An antibody Fv against a bacterial acylphosphatase

The site on this bacterial acylphosphatase posed a problem of mixed chemistry. Across its helices, strands and loops, hydrophobic side chains lay among acidic and basic ones, so a binder had to cover nonpolar surface without stranding a charge or an exposed backbone group. All structures and effects below came from structure prediction and may not reflect real binding.

Target sequence: MSDYDSKIIRKQIRVYGSVQGVGFRYRTEHAAESVGATGWVRNDPDGSVFMEIQGTEEQIDRVFAMVSQGTYVNIEKMDAKSIPVVEDERGFHTRESLGDFWGLWHR

Starting Fv: VH: EVKLVESGGDLVKPGGSLKLSCAASGFDFEFSWMSWVRQTPDKRLEWVATINTDGSNTYYPDSVKGRFTISRDNAKNTLYLQMSSLKSEDTAMYYCARNLLVISPSSGYWGQGTTVTVSS VL: DIELTQSPSSLTVTAGEKVTMSCKSSQSLNLSDSDENYLTWYQQKPGQPPKLLIYWATERASGVPDRFTGSGSGRDFTLTISSVQAEDLAVYYCQNHSFTKSTFGAGTKLELK

Binder residues carry the prefix H: (heavy chain) or L: (light chain), and target residues have none. Numbering is sequential along each chain. Each round made one or more swaps in the template, the best design up to that point.

1. Our calculations indicated that H:L100→R favored complex formation, and the variant became the template. The leucine in CDR-H3 had made no lasting contact. Arginine formed a salt bridge with E57, hydrogen-bonded to the D3 backbone and lay against Y4, suggesting that a long cationic side chain suited this acidic corner.

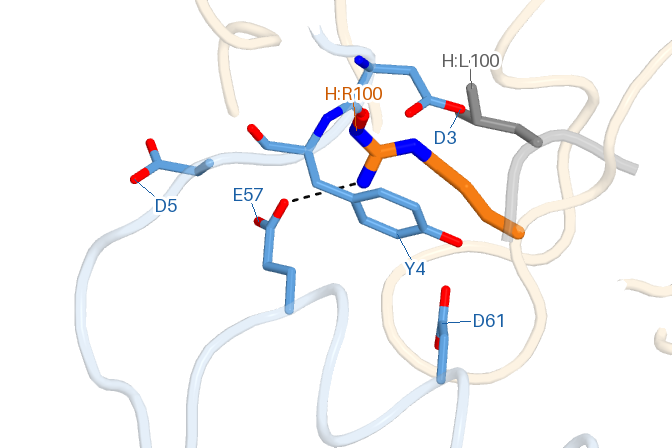
H:L100→R near D3, Y4, E57 and D61, with the old side chain gray, the new one orange and target residues blue. Only one of the repeated predictions is pictured each time, with dashes for its possible hydrogen bonds; the text goes by what most predictions agree on, which may be fewer bonds.

2. Together, H:F31→Y, H:T53→S and H:R100→L seemed to diminish predicted affinity, and were dropped. Tyrosine kept the contacts with R62 and M66, while serine still bonded to Q69 and reached the A65 backbone. Leucine gave up the arginine's hold on D3, Y4 and E57, the likeliest cause given round 1.

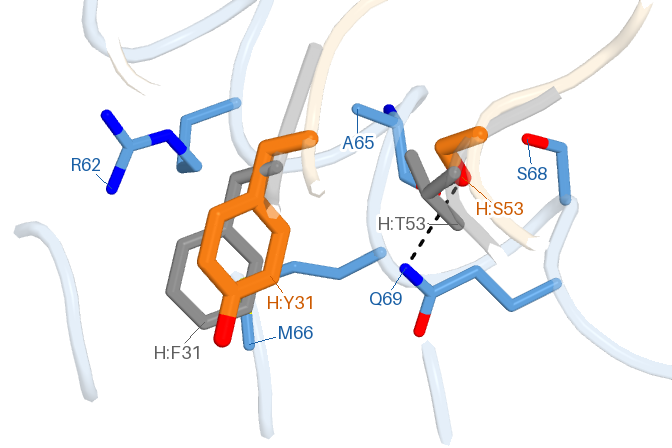
H:F31→Y and H:T53→S beside R62, A65, M66 and Q69.

3. Our model estimated that H:T53→S, H:N57→K and L:D33→F jointly boosted binding, and all were carried forward. In CDR-H2, serine bonded to Q69 and the A65 backbone, and lysine donated hydrogen bonds to the backbone of S68, G70 and V73, which asparagine had only grazed. In CDR-L1, phenylalanine replaced a carboxylate uncomfortably near D79 and settled against Q12, F50 and D79. This round could not apportion the credit.

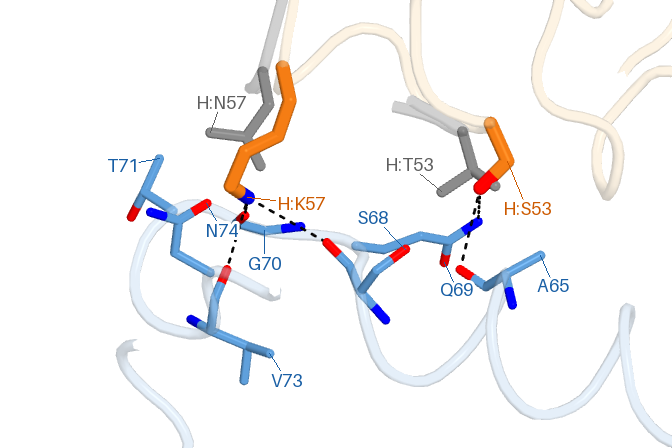
H:N57→K and H:T53→S with A65, S68, Q69, G70, V73 and N74.

4. After H:I103→L, the binder was predicted to bind about as before, so the template stood. Isoleucine had rested against I9, K11 and E57, whereas leucine turned toward I13, I60, F64 and M78. One set of contacts apparently compensated for the other.

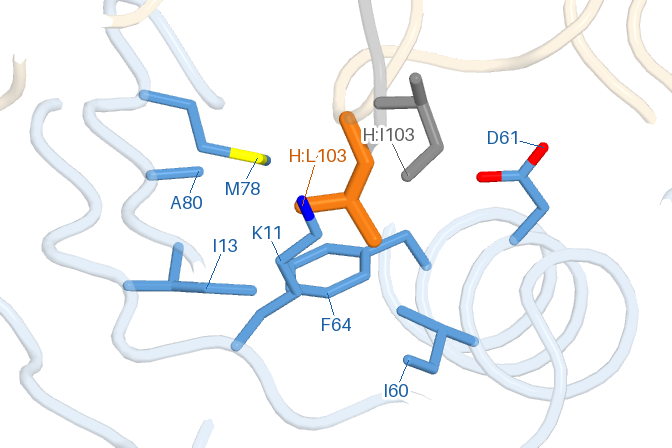
H:I103→L among K11, I13, I60, F64 and M78.

5. The combination of H:F31→Y, H:S107→K and L:S98→D was read as a probable loss in predicted affinity, and was set aside. Tyrosine stayed on R62 but exchanged M66 for A65, lysine gained a salt bridge with E57, and position L:98 remained out of contact. Elsewhere, H:R98 lost Y4 and E58, which may have offset the new bridge, though no single swap could be blamed.

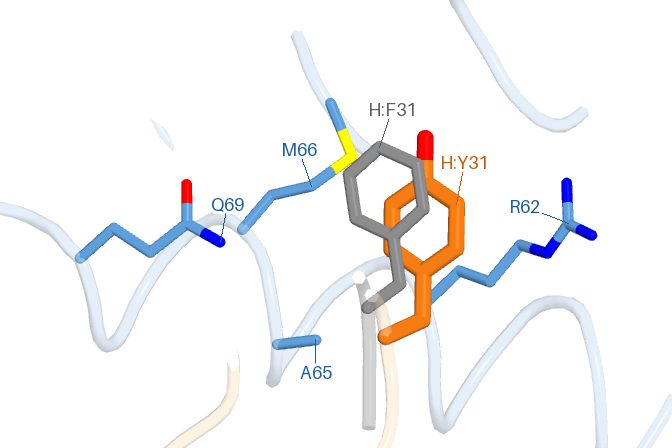
H:F31→Y beside R62, A65 and M66.

6. H:G108→F gave what was probably a worse binder in the model, and was discarded. Glycine had just brushed D3, and the ring found no stable partner. H:R98 lost its bridge to E58 and H:L101 its backbone bond to D61, so the bulk may have disturbed CDR-H3.

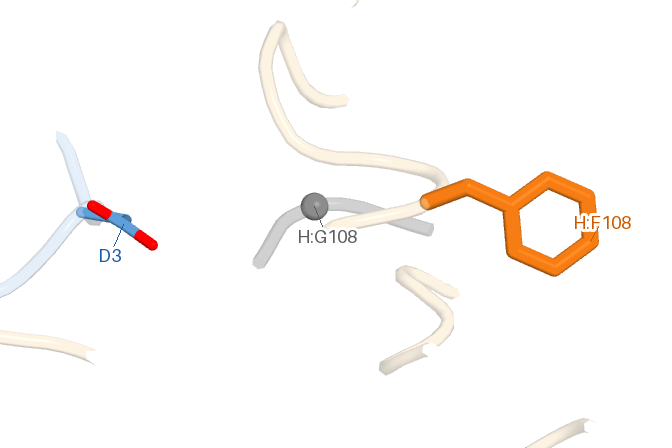
H:G108→F near D3.

7. Our calculations indicated that H:K57→N, H:R100→L and H:I103→L together strongly disfavored complex formation, and none was kept. Asparagine lost the backbone bonds to S68, G70 and V73, and H:L100 lost D3, Y4 and E57. H:L103 again faced I13, F64 and M78. Since that swap had been neutral alone, removal of the two cationic side chains was the more plausible cause.

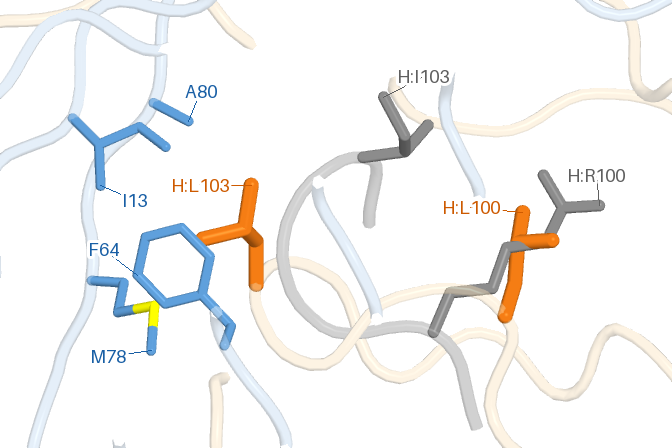
H:I103→L and H:R100→L with I13, F64, M78 and A80, the old binder laid onto the new pose.

8. H:G108→S seemed to leave predicted affinity intact, and glycine was retained. Serine turned a glancing contact with D3 into a hydrogen bond, while H:R98 lost its bridge to E58. Taken with round 6, this suggested room for a small side chain but little reward.

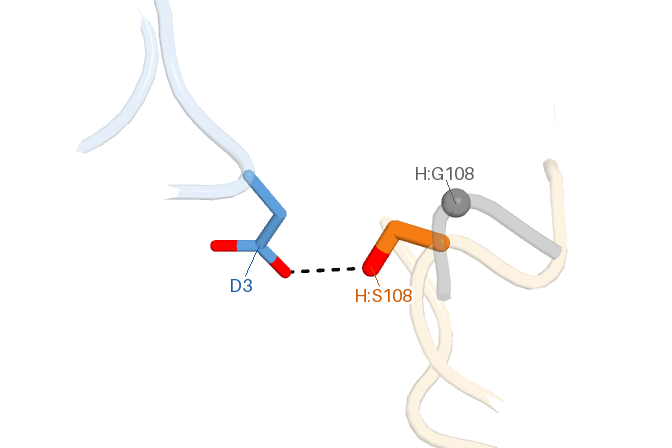
H:G108→S beside D3.

9. Our model estimated that H:D28→N, L:Y38→G and L:Y55→D in combination diminished binding, leaving the template unchanged. Asparagine forfeited the salt bridge to R62, glycine lost the tyrosine's hydrogen bond to the M78 backbone, and the framework aspartate lost a marginal contact with E57. The pose also shifted, and the individual costs could not be separated.

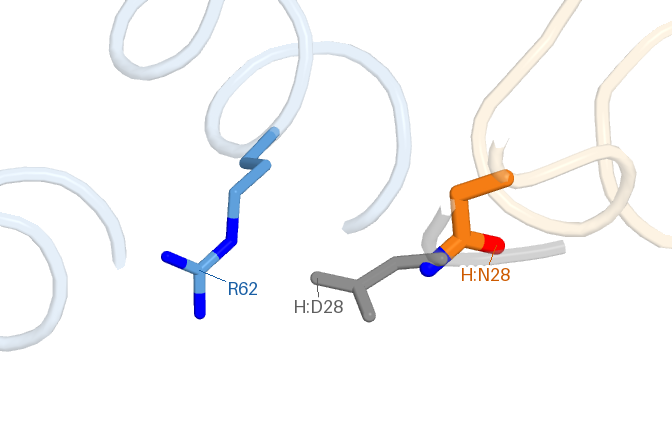
H:D28→N near R62.

10. After H:R100→P, the binder was expected to bind far more loosely, so arginine stayed. Proline made none of the contacts with D3, Y4 or E57, and the pose moved. Besides removing the charge, its ring may have constrained the loop, since neighboring H:L101 lost its backbone bond to D61.

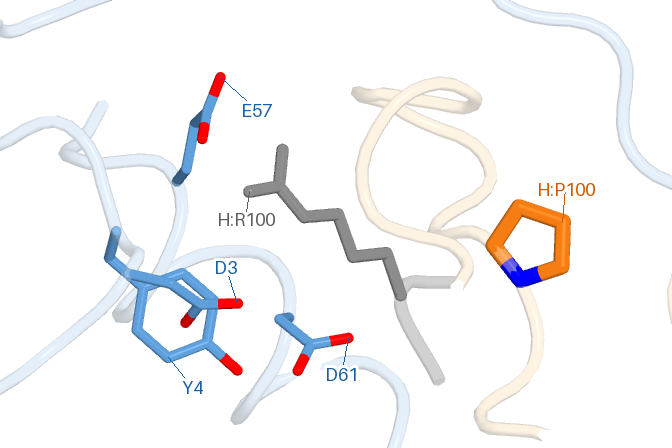
H:R100→P with D3, Y4, E57 and D61.

11. L:E36→K was read as a probable gain in predicted affinity, and entered the template. The glutamate, bridged to K11 in the starting design, had by then only skimmed A80, K81 and S82. Lysine placed a like charge near K11, ordinarily a liability. H:S104 gained a hydrogen bond to E57, but other bonds were lost, and the contacts did not explain the gain.

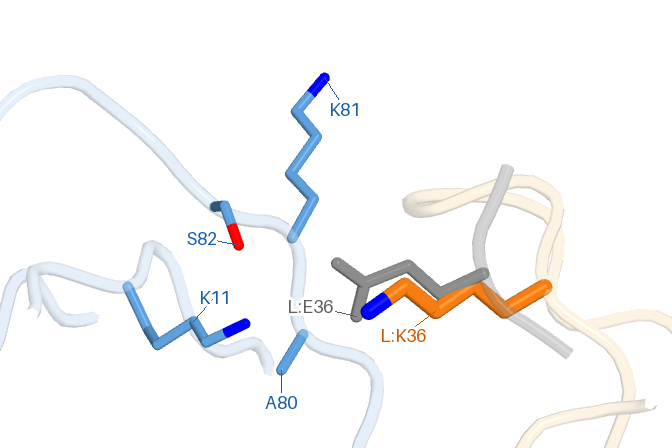
L:E36→K near K11, A80, K81 and S82.

12. H:F31→Y alone was probably a neutral change in the model, and was not adopted. Both rings lay against R62 and M66, and the hydroxyl added no bond. This made the swap an unlikely culprit in rounds 2 and 5.

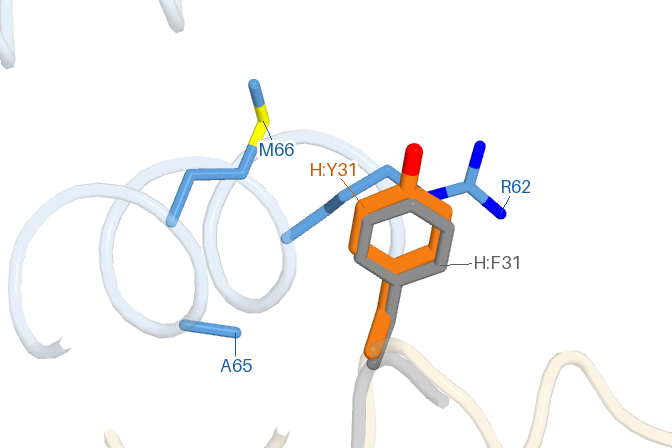
H:F31→Y against R62, A65 and M66.

13. Our calculations indicated that H:V102→G, H:I103→L and L:S98→D together strongly disfavored complex formation, and they were dropped. Valine had covered I60, F64 and M78 and bonded through its backbone to D61, all of which glycine lost. Leucine moved toward I13, F64 and M78, evidently without compensating, and L:D98 made no lasting contact. Loss of the valine was the likeliest cause, although it was not tested alone.

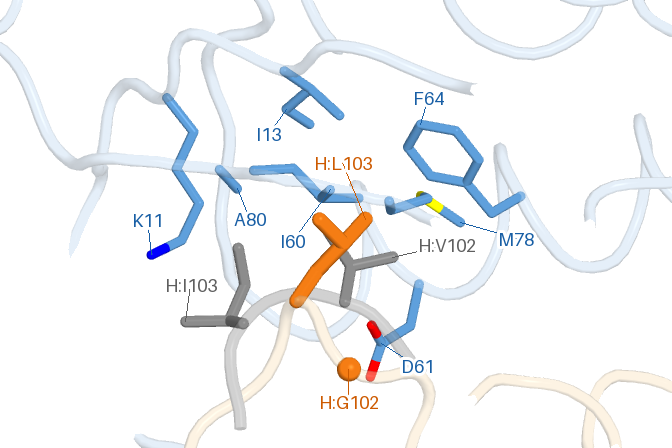
H:I103→L and H:V102→G among I13, I60, D61, F64 and M78.

14. L:F33→D seemed to diminish predicted affinity, so phenylalanine remained. Aspartate lost the ring's contacts with Q12, F50, D79 and K81, and the backbone bonds from L:32 through L:34 to D79 disappeared. This isolated reversal suggested that the ring anchored CDR-L1 and had contributed to the gain in round 3.

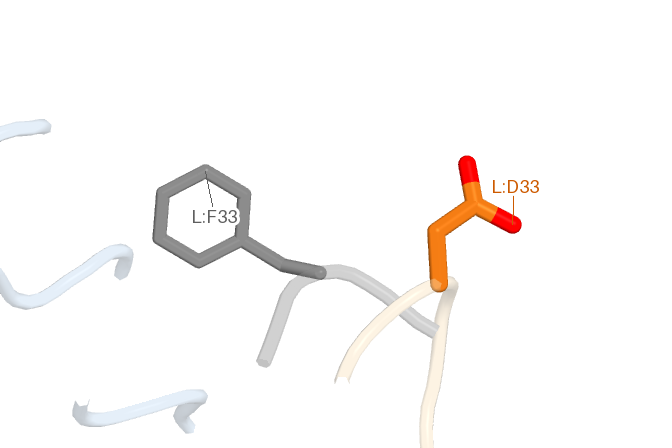
L:F33→D, with the old binder laid onto the new pose.

15. Our model estimated that H:I103→L, made on the current template, did not appreciably change binding, and isoleucine was kept. This time leucine stayed with I9, K11 and E57, giving up only I60 among its own partners. Either aliphatic isomer appeared acceptable.

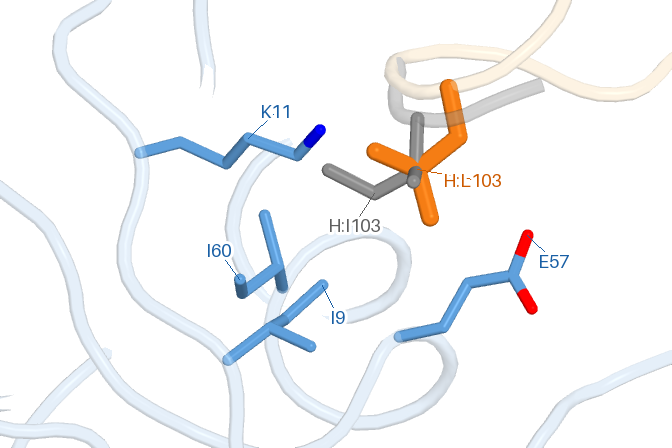
H:I103→L beside I9, K11, E57 and I60.

16. After L:S34→N, the binder was predicted to bind far more loosely, and the swap was rejected. Serine had bonded to D79 through both side chain and backbone while touching K81. Asparagine still bonded to D79 but lost the backbone bond and the K81 contact, and L:L31 slipped off D79. The larger amide may have fitted this turn poorly, though the penalty exceeded what the contacts suggested.

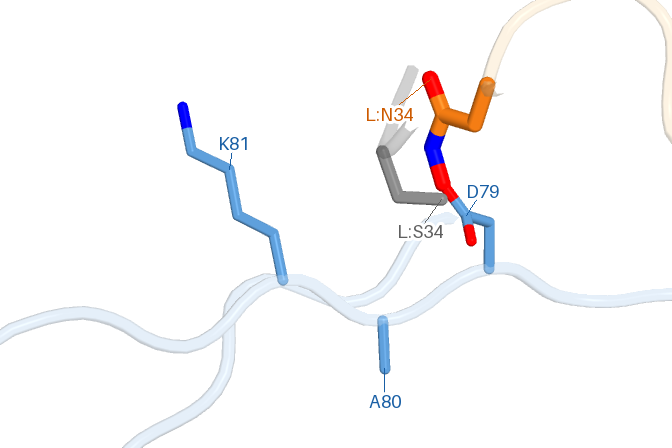
L:S34→N with D79, A80 and K81.

17. H:I103→K, L:S32→F and L:F33→Y together were read as a probable large loss in predicted affinity, and were not kept. Lysine retained E57 but left I9, K11 and I60, and L:F32 lost the serine's backbone bond to D79. Tyrosine preserved the ring's contacts and added a hydrogen bond to Q12. Suspicion therefore fell on the first two swaps, though neither was isolated.

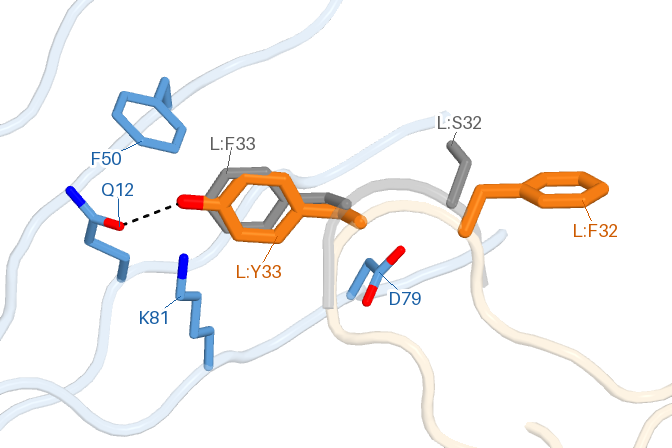
L:F33→Y and L:S32→F with Q12, F50, D79 and K81.

The best design was the template from round 11, carrying H:T53→S, H:N57→K, H:L100→R, L:D33→F and L:E36→K. It was predicted to bind far better than the starting Fv, with a confidently modelled interface.

Final Fv: VH: EVKLVESGGDLVKPGGSLKLSCAASGFDFEFSWMSWVRQTPDKRLEWVATINSDGSKTYYPDSVKGRFTISRDNAKNTLYLQMSSLKSEDTAMYYCARNRLVISPSSGYWGQGTTVTVSS VL: DIELTQSPSSLTVTAGEKVTMSCKSSQSLNLSFSDKNYLTWYQQKPGQPPKLLIYWATERASGVPDRFTGSGSGRDFTLTISSVQAEDLAVYYCQNHSFTKSTFGAGTKLELK

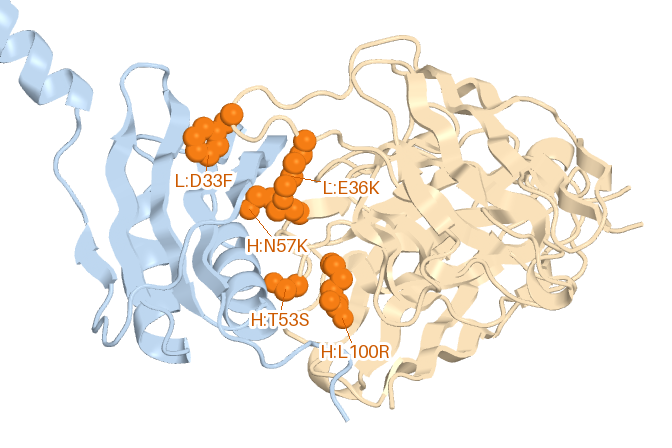
The final complex, with the target pale blue, the binder pale orange and side chains that differ from the start as orange spheres.

The predictions favored a binder that met each part of this site with matching chemistry. The clearest preferences were arginine at H:100, facing D3, Y4 and E57, and an aromatic ring at L:33, against Q12 and F50, with a small serine at L:34 bonding to D79. Lysine was also favored at L:36, for unclear reasons. Evidence from combined swaps supported valine at H:102 over I60, F64 and M78, lysine at H:57 for the backbone of S68, G70 and V73, and retention of H:D28 opposite R62 and L:Y38 at the M78 backbone. There was latitude for isoleucine or leucine at H:103, phenylalanine or tyrosine at H:31, and glycine or serine at H:108. The predictions disfavored leucine or proline at H:100, a bulky ring at H:108, aspartate at L:33 and asparagine at L:34, and, less certainly, glycine at H:102, lysine at H:103 and phenylalanine at L:32.